User: What is the target, and where does the antibody sit?

Advisor: It is a Pneumocystis protein, or one domain of it, annotated as containing a ribosomal protein/NADH dehydrogenase domain. The site spans strands, a loop and a helix. Every structure and binding effect here is computed, not measured.

User: The target sequence is: MGRYVLPKHIKELRFHLCQISEESKNTRLFIRKAYPILKKNNPYIPVLIREALGVSPMLWVRYEYGKEENLSLEGLSVKECKERVNSLLFGT

The starting antibody Fv is: VH: QVQLVQSGAEVKKPGSSVKVSCKASGGKFSTYYFSWVRQAPGQGLEWMGRINPNIDNTNYAQKFQGRVTITADKSTSTAYMELSSLRSEDTAVYYCARGNSIGNGYGDPLAYWGQGTLVTVSS VL: DIQMTQSPSSVSASVGDRVTITCRASQGISKFLAWYQQTPGKAPKLLIYAASKLQSGVPSRFSGSGSGTDFTLTISSLQPEDFATYYCQQELIQPWTFGPGTKVDIK

Backbone model:
């Protein structure tokens, strides 16, 4: 619950993934579970889902002044996706 | 040629603080992550935390949360690690290391390391 | 935290030997694993990243393999400069924990 309240310096989240590939299956499952909680707890921060064929699963985080970081979600279980995303967004 | 040069060895008393510097050259400082890793005598490596100097964002290992502060000065291309409330168990060599380019989401391999700074905590 | 183990803790070997070191993660880490070499009195040196990719400037006798929980570092023909301690490190979830190390000693 508290783990999905984003730090104030985060301005946008973007998920890139393939809508049908097996490679992105667990990312799609993770997003399905996480998205409602993220939006409920952060209603004014965009959480964008960008699907395209053949795209490897990736999370992009945007900060002030257009600065960005990304995080590969390739090859992860739903649990591993959650843990890796939480580690980036919240530190510990 | 990438080079990380750390400040010299220090002897500290329990309860005090230490701040170790790490001056980077041979690349654009604010485009890389910088990590701090320590090694107690005869022991293995322990990741302490890192900084993204572009946005001044830090991540700390929970073990050090509340005692460690990692900062960066972009104008001097220098990263710093400050550890407070020192105990004898904090005696170690402290390394800074340059990680991956910011925006590369495939891990943070530590390709370049400073020479290490011995911090001795004794009463 | 993800715990990393290494096997063996030490090995005695001769120049020219093939040396294999294993690393195991307490949970799946995909390919988010690096290998480091450390000689006494020196900073660690990155050998392998992403489980199998050789860092620039590292001799081709070093190779890495594995995915998930089990990983291997192989030195195909041990050289005198390879007597050192080798550490794996996971890079999936912070803190990015290191294994305890494997010491490669001269026989």
């Amino acid at each position: 619950m508290g783990r999905y309240v984003l730090p104030k310096h985060i301005k946008e989240l973007r998920f890139h993934l393939c809508q049908i590939s097996e490679e992105s299956k667990n990312t799609r499952l993770f997003i399905r579970k996480a998205y409602p909680i993220l939006k409920k707890n952060n209603p004014y921060i965009p959480v964008l889902i960008r699907e395209a064929l053949g795209v490897s699963p990736m999370l992009w985080v945007r900060y002030e002044y257009g600065k960005e970081e990304n995080l590969s979600l390739e090859g992860l279980s739903v649990k591993e996706c959650k843990e890796r995303v939480n580690s980036l967004l919240f530190g510990t | 040629q990438v080079q990380l040069v750390q400040s010299g060895a220090e002897v500290k008393k329990p309860g005090s603080s230490v701040k170790v510097s790490c001056k980077a050259s041979g690349g654009k400082f604010s485009t890389y992550y910088f990590s701090w890793v320590r090694q107690a005598p005869g022991q293995g490596l322990e990741w302490m935390g890192r900084i993204n100097p572009n946005i001044d964002n830090t991540n700390y290992a929970q073990k050090f949360q509340g005692r460690v502060t990692i900062t960066a000065d972009k104008s001097t291309s220098t990263a710093y690690m400050e550890l407070s409330s020192l105990r004898s168990e904090d005696t170690a060599v402290y390394y800074c290391a340059r990680g991956n380019s910011i925006g590369n989401g495939y891990g943070d391999p530590l390709a370049y390391w400073g020479q290490g700074t011995l911090v001795t905590v004794s009463s | 935290d993800i715990q990393m183990t290494q096997s063996p803790s030490s090995v005695s070997a001769s120049v020219g030997d093939r040396v294999t070191i294993t690393c195991r993660a307490s949970q799946g880490i995909s390919k988010f694993l690096a290998w480091y070499q450390q000689t006494p009195g020196k900073a660690p040196k990155l050998l392998i990243y992403a489980a199998s990719k050789l860092q620039s400037g590292v001799p081709s006798r070093f190779s890495g393999s594995g995915s998930g929980t089990d990983f291997t570092l192989t030195i195909s023909s041990l050289q005198p400069e390879d007597f050192a301690t080798y550490y794996c490190q996971q890079e999936l979830i912070q803190p990015w924990t290191f294994g305890p190390g494997t010491k490669v000693d001269i026989k």

Advisor: Numbering is sequential along each chain. Antibody residues are labelled heavy-chain or light-chain; all others are the target's. Each variant is built on and compared with the reference, the best design so far.

User: What about heavy-chain Tyr33 to Ile and Asn59 to Gln, with light-chain Leu92 to Ile and Ile93 to Leu? The originals touch, respectively, Glu69; Gly91; Leu76, Glu80 and Arg84; and Glu83.

Advisor: Predicted binding is greatly reduced, with no reliable pose. Isoleucine cannot make the tyrosine's hydrogen bond to Glu69, which may contribute.

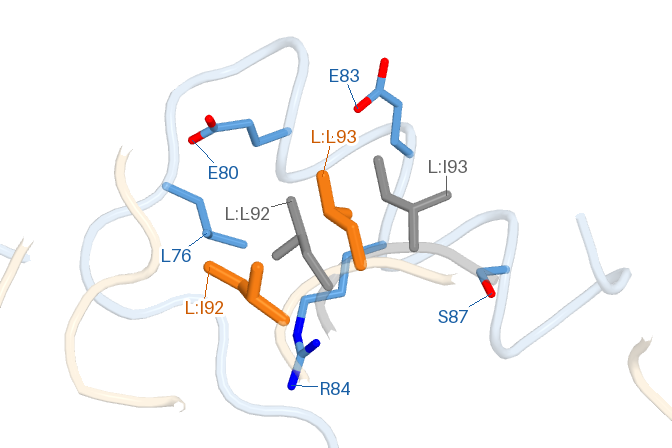
Light-chain Leu92 to Ile and Ile93 to Leu near Glu83 and Arg84, with old side chains gray, new ones orange and target residues blue. Throughout, dashed lines are the polar contacts of just the one model drawn; some don't hold up in repeat predictions, and the text doesn't count them.

User: And heavy-chain Thr31 to Asp and Gly103 to Phe? The threonine has no steady contact; the glycine's backbone hydrogen-bonds to Asn70.

Advisor: The pair is computed to be favorable and becomes the reference. The phenylalanine keeps that bond and lies against Trp60, Glu68 and Glu69, while the aspartate makes no lasting contact. The added packing probably helps, though neither edit is tested alone.

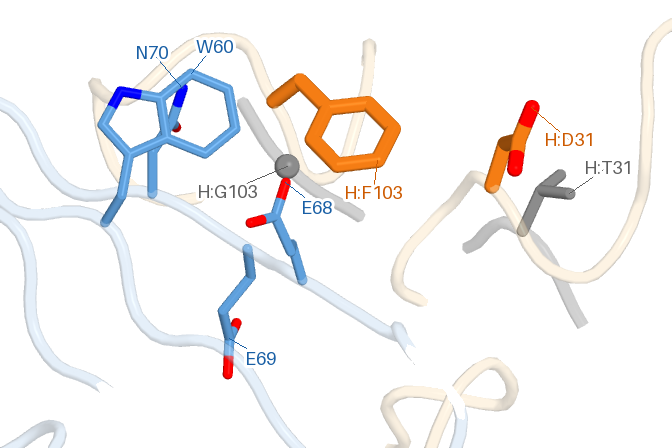
Heavy-chain Gly103 to Phe and Thr31 to Asp, with Trp60, Glu68, Glu69 and Asn70.

User: Next come heavy-chain Tyr33 to Phe, Ile102 to Leu and Asn104 to Arg, plus light-chain Gly28 to Asn. The tyrosine hydrogen-bonds to Glu69; the others graze Glu68 through Asn70, Asn70 alone, and Glu80, respectively.

Advisor: This underperforms in silico. The arginine forms a salt bridge with Glu69, and the new asparagine bonds to Gly75 and Glu80. Phenylalanine still touches Glu69, but losing the hydroxyl may outweigh those gains.

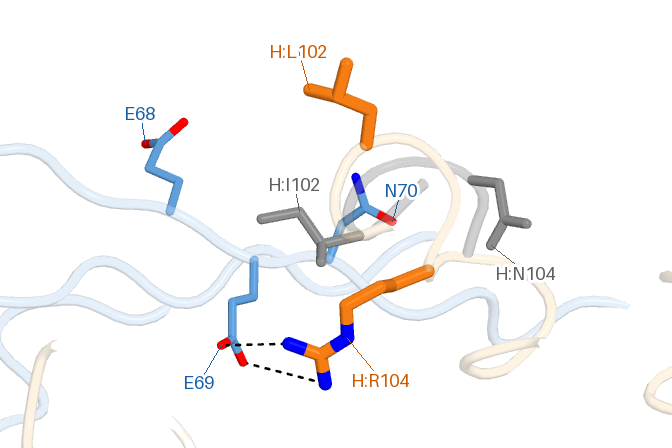
Heavy-chain Ile102 to Leu and Asn104 to Arg beside Glu68, Glu69 and Asn70.

User: What of heavy-chain Phe103 to Leu, at Trp60, with light-chain Ser30 to Lys, Phe32 to Arg and Gln94 to Leu? Those three respectively bond to Gly75, cover Ser72, Leu76 and Arg84, and brush Ser87.

Advisor: The set is computed to be strongly unfavorable, and its placement is uncertain. An arginine facing Arg84 could be repelled.

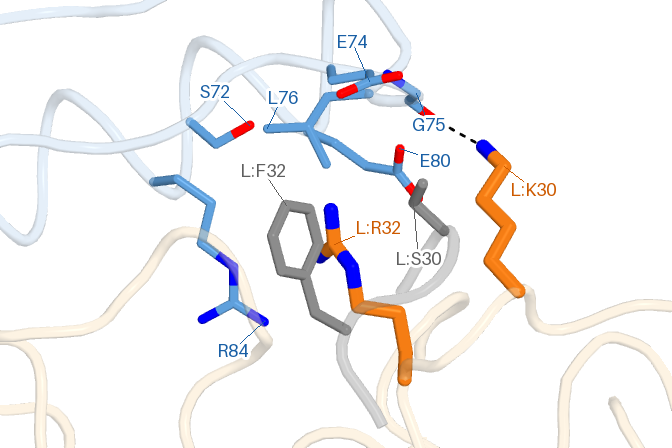
Light-chain Phe32 to Arg and Ser30 to Lys near Gly75, Leu76 and Arg84.

User: Heavy-chain Asn52 hydrogen-bonds to Glu69, and heavy-chain Asn54 rests on Lys67. What about Asn52 to His and Asn54 to Gln?

Advisor: The variant is far inferior by the score, without a dependable pose. Two larger side chains may crowd this loop.

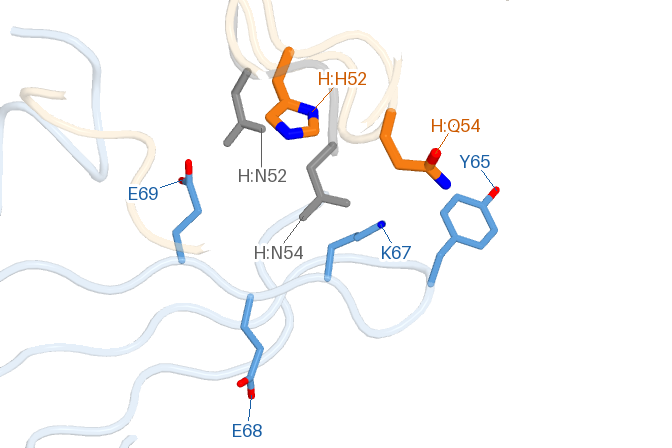
Heavy-chain Asn52 to His and Asn54 to Gln near Lys67 and Glu69.

User: Consider heavy-chain Ile55 to Leu, at Tyr63, with light-chain Gly28 to Phe, Ile93 to Val and Gln94 to Arg. Those three respectively skim Glu80, press on Glu83 and Ser87, and skim Ser87.

Advisor: They are predicted to destabilize the complex severely. No trustworthy pose remains to show why.

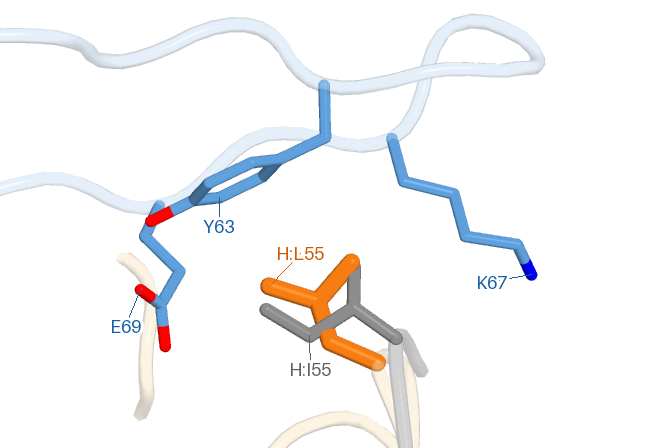
Heavy-chain Ile55 to Leu with Tyr63, Lys67 and Glu69.

User: How about heavy-chain Phe103 to Asn, against Trp60, Glu68 and Glu69, and light-chain Leu92 to Gln, against Leu76 and Arg84?

Advisor: Predicted binding is sharply reduced. The asparagine keeps only the backbone bond to Asn70, and the glutamine hardly reaches the target. Both polar replacements give up packing, the likely cost.

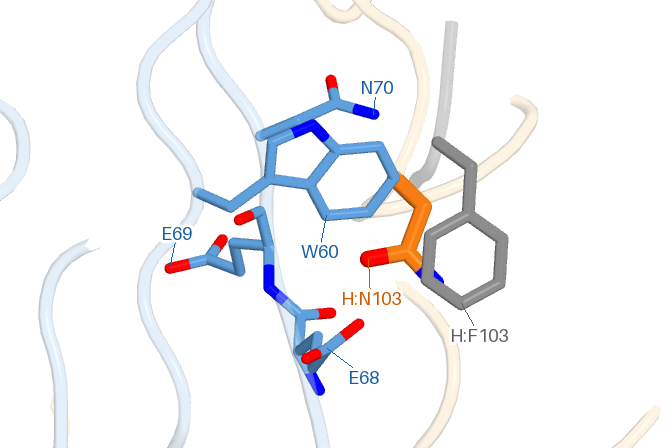
Heavy-chain Phe103 to Asn beside Trp60, Glu68, Glu69 and Asn70.

User: Then heavy-chain Tyr33 to Arg and Ile102 to Thr, with light-chain Ser30 to Met and Leu92 to Ile? The originals respectively bond to Glu69, graze Glu68 through Asn70, bond to Gly75, and meet Leu76 and Arg84.

Advisor: This underperforms badly in silico, with no credible pose. It alters heavy-chain Tyr33 and light-chain Leu92, as the first variant does, suggesting that one or both are sensitive.

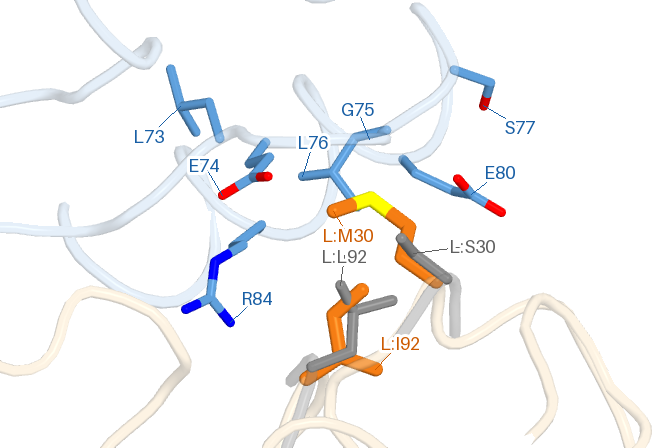
Light-chain Leu92 to Ile and Ser30 to Met, overlaid on the reference's pose near Gly75, Leu76 and Arg84.

User: What about heavy-chain Phe103 to Arg and light-chain Phe32 to Leu? The first ring covers Trp60, Glu68 and Glu69; the second, Ser72, Leu76 and Arg84.

Advisor: Predicted binding is improved, making this the reference. Arginine still lies along Trp60 and Glu68, and leucine retains Leu76 and Arg84. Heavy-chain Asn104 and Tyr106 gain hydrogen bonds to Asn70 and Ser72, though other bonds disappear. Arginine's long, flat-ended side chain plausibly substitutes for a ring.

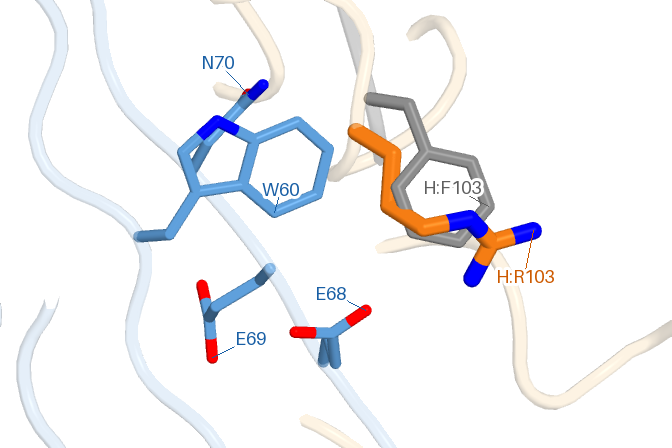
Heavy-chain Phe103 to Arg with Trp60, Glu68, Glu69 and Asn70.

User: And heavy-chain Gly105 to Pro and Tyr106 to Phe? The glycine's backbone bonds to Asn70, Ser72 and Arg84; the tyrosine bonds to Ser72.

Advisor: The pair is computed to be highly unfavorable. Proline adds packing on Met58, Leu71 and Ser72 but keeps only the Ser72 bond, and phenylalanine loses the tyrosine's bond. Proline is rigid and lacks an amide hydrogen, so it probably disrupts the backbone pairing.

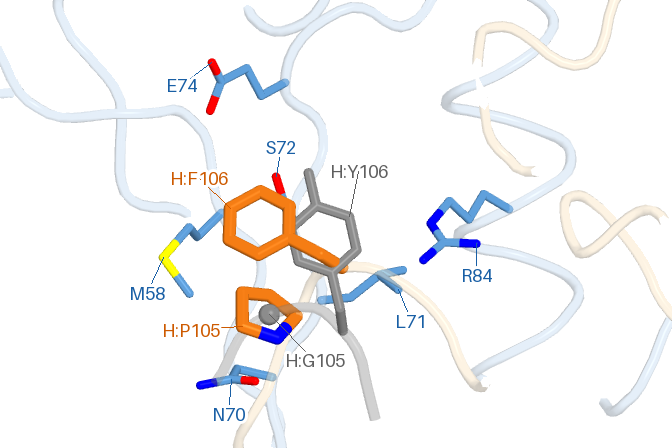
Heavy-chain Gly105 to Pro and Tyr106 to Phe near Asn70, Ser72 and Arg84.

User: What of heavy-chain Asn54 to His, at Lys67, and heavy-chain Ile102 to Leu, which now touches Glu69 and pairs backbones with Asn70?

Advisor: Predicted binding is essentially unchanged, so the reference stays. Histidine adds contacts with Tyr63, Glu64 and Tyr65, and leucine keeps the isoleucine's contacts. Losing the bond from heavy-chain Asn52 to Glu69 may offset the gains.

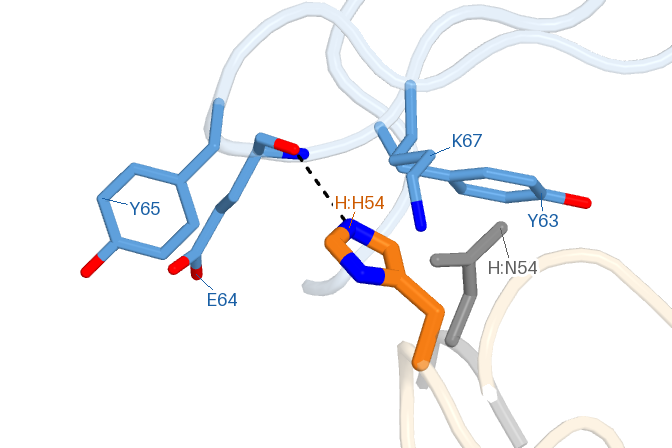
Heavy-chain Asn54 to His beside Tyr63, Glu64, Tyr65 and Lys67.

User: Next are light-chain Gly28 to Ala, Ile29 to Asn, Leu32 to Ile and Ile93 to Thr. The first two graze Glu80, the third meets Leu76 and Arg84, and the fourth Glu83.

Advisor: They are markedly inferior by the score. Threonine hydrogen-bonds to Glu83 and the others keep their contacts, while heavy-chain Gly105 loses its Arg84 bond. Asparagine might unsettle the loop; the contacts leave the cause unclear.

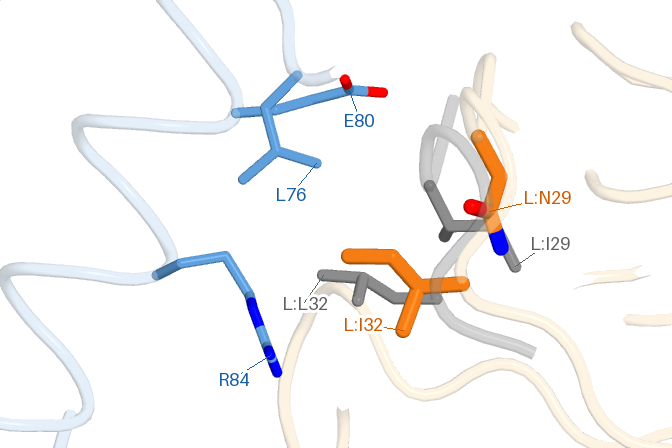
Light-chain Leu32 to Ile and Ile29 to Asn near Leu76, Glu80 and Arg84.

User: How about heavy-chain Ile102 to Phe, at Glu69 and Asn70, with light-chain Leu92 to Phe, now against Glu80 and Glu83?

Advisor: These are predicted to destabilize the complex. Both rings keep the old contacts, and the light-chain residue adds Arg84. Heavy-chain Gly105 loses its bond to that arginine, perhaps through crowding.

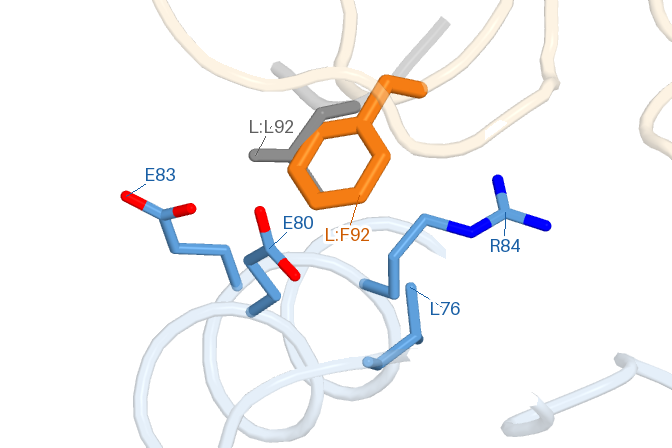
Light-chain Leu92 to Phe with Leu76, Glu80, Glu83 and Arg84.

User: And heavy-chain Asn100 to Leu, Ile102 to Phe and Arg103 to Phe, plus light-chain Leu32 to Phe? The first has no steady contact; the others respectively touch Glu69 and Asn70, Trp60 and Glu68, and Leu76 and Arg84.

Advisor: This outperforms in silico and becomes the reference. The heavy-chain rings both pack on Glu69, with heavy-chain Phe103 also covering Trp60 and Glu68. The light-chain ring regains Ser72, while the new leucine stays off the target. Broader packing may help, but no edit is isolated.

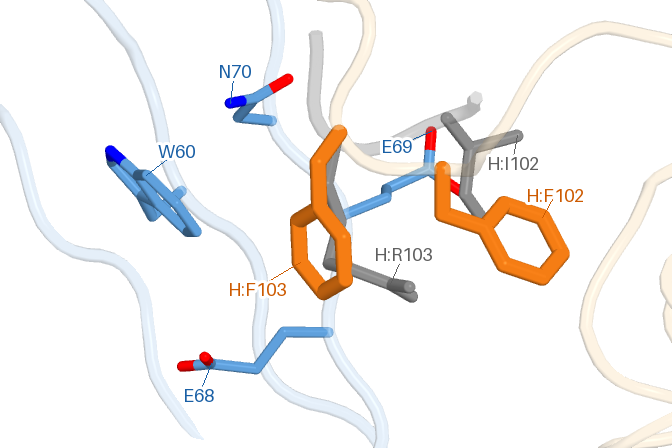
Heavy-chain Arg103 to Phe and Ile102 to Phe beside Trp60, Glu68, Glu69 and Asn70.

User: What about heavy-chain Gly107 to Phe, which skims Leu71 and Arg84, and light-chain Lys31 to Arg, salt-bridged to Glu74?

Advisor: Predicted binding is heavily reduced. The salt bridge survives and the ring only brushes Arg84, so contacts explain little. Replacing glycine may strain the loop.

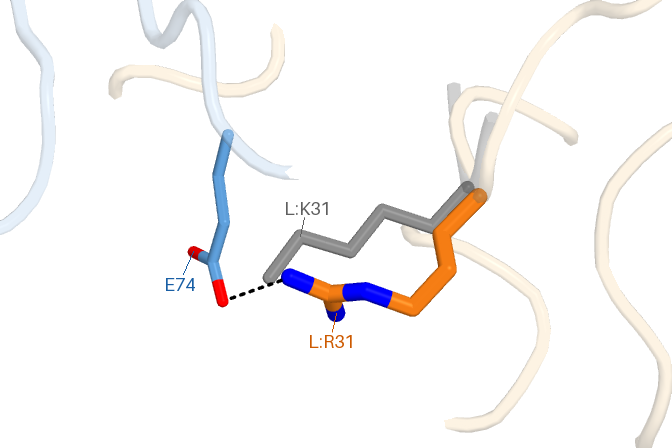
Light-chain Lys31 to Arg with Glu74.

User: And heavy-chain Phe102 to Tyr, at Glu69 and Asn70, with light-chain Gly28 to Glu, just touching Glu80?

Advisor: This underperforms by a wide margin in silico. Tyrosine keeps the ring's contacts, but the glutamate sits near Glu80, suggesting charge repulsion. Light-chain Gln94 also loses a bond to Ser87.

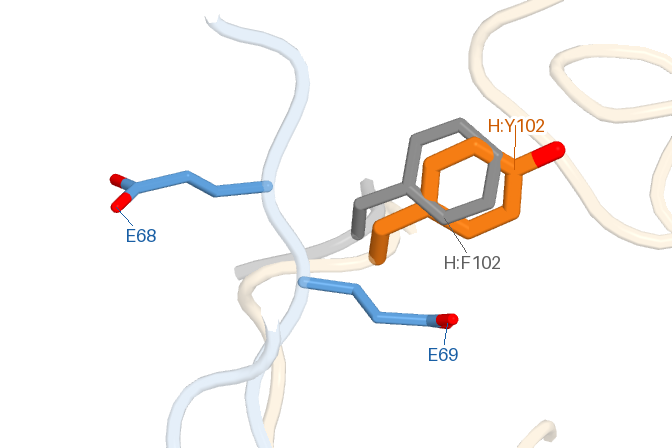
Heavy-chain Phe102 to Tyr beside Glu68 and Glu69.

User: Which design is best overall?

Advisor: The current reference, far superior to the start by the score, with a confidently predicted interface. It carries heavy-chain Thr31 to Asp, Asn100 to Leu, Ile102 to Phe and Gly103 to Phe, and the original light chain: VH: QVQLVQSGAEVKKPGSSVKVSCKASGGKFSDYYFSWVRQAPGQGLEWMGRINPNIDNTNYAQKFQGRVTITADKSTSTAYMELSSLRSEDTAVYYCARGLSFFNGYGDPLAYWGQGTLVTVSS VL: DIQMTQSPSSVSASVGDRVTITCRASQGISKFLAWYQQTPGKAPKLLIYAASKLQSGVPSRFSGSGSGTDFTLTISSLQPEDFATYYCQQELIQPWTFGPGTKVDIK

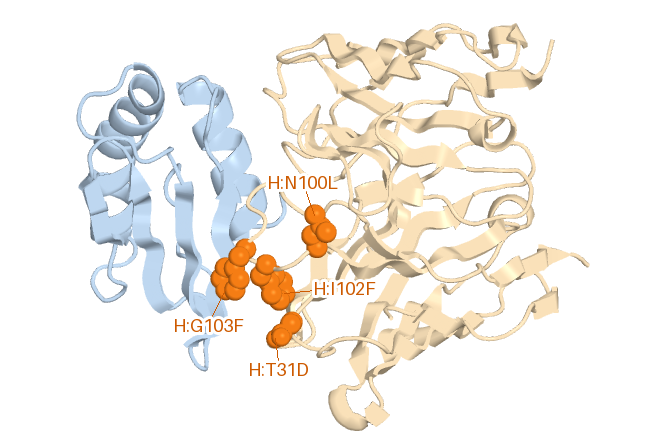
The final complex, with the target pale blue, the antibody pale orange and changed side chains as orange spheres.

User: What does this target want from a binder?

Advisor: Since edits come in groups, individual preferences are inferred. Along the strand, the predictions favor phenylalanine or arginine at heavy-chain 103 against Trp60, and a hydrophobic heavy-chain 102 pairing backbones with Asn70. They favor keeping heavy-chain Tyr33 for its Glu69 bond and heavy-chain Gly105 for its backbone bonds.

Around Leu76 and Arg84, they favor phenylalanine or leucine at light-chain 32 and leucine at light-chain 92, flanked by light-chain Lys31 at Glu74 and light-chain Ile93 at Glu83. They disfavor polar replacements that surrender packing, proline or bulk at the heavy-chain glycines 105 and 107, and negative charge beside Glu80.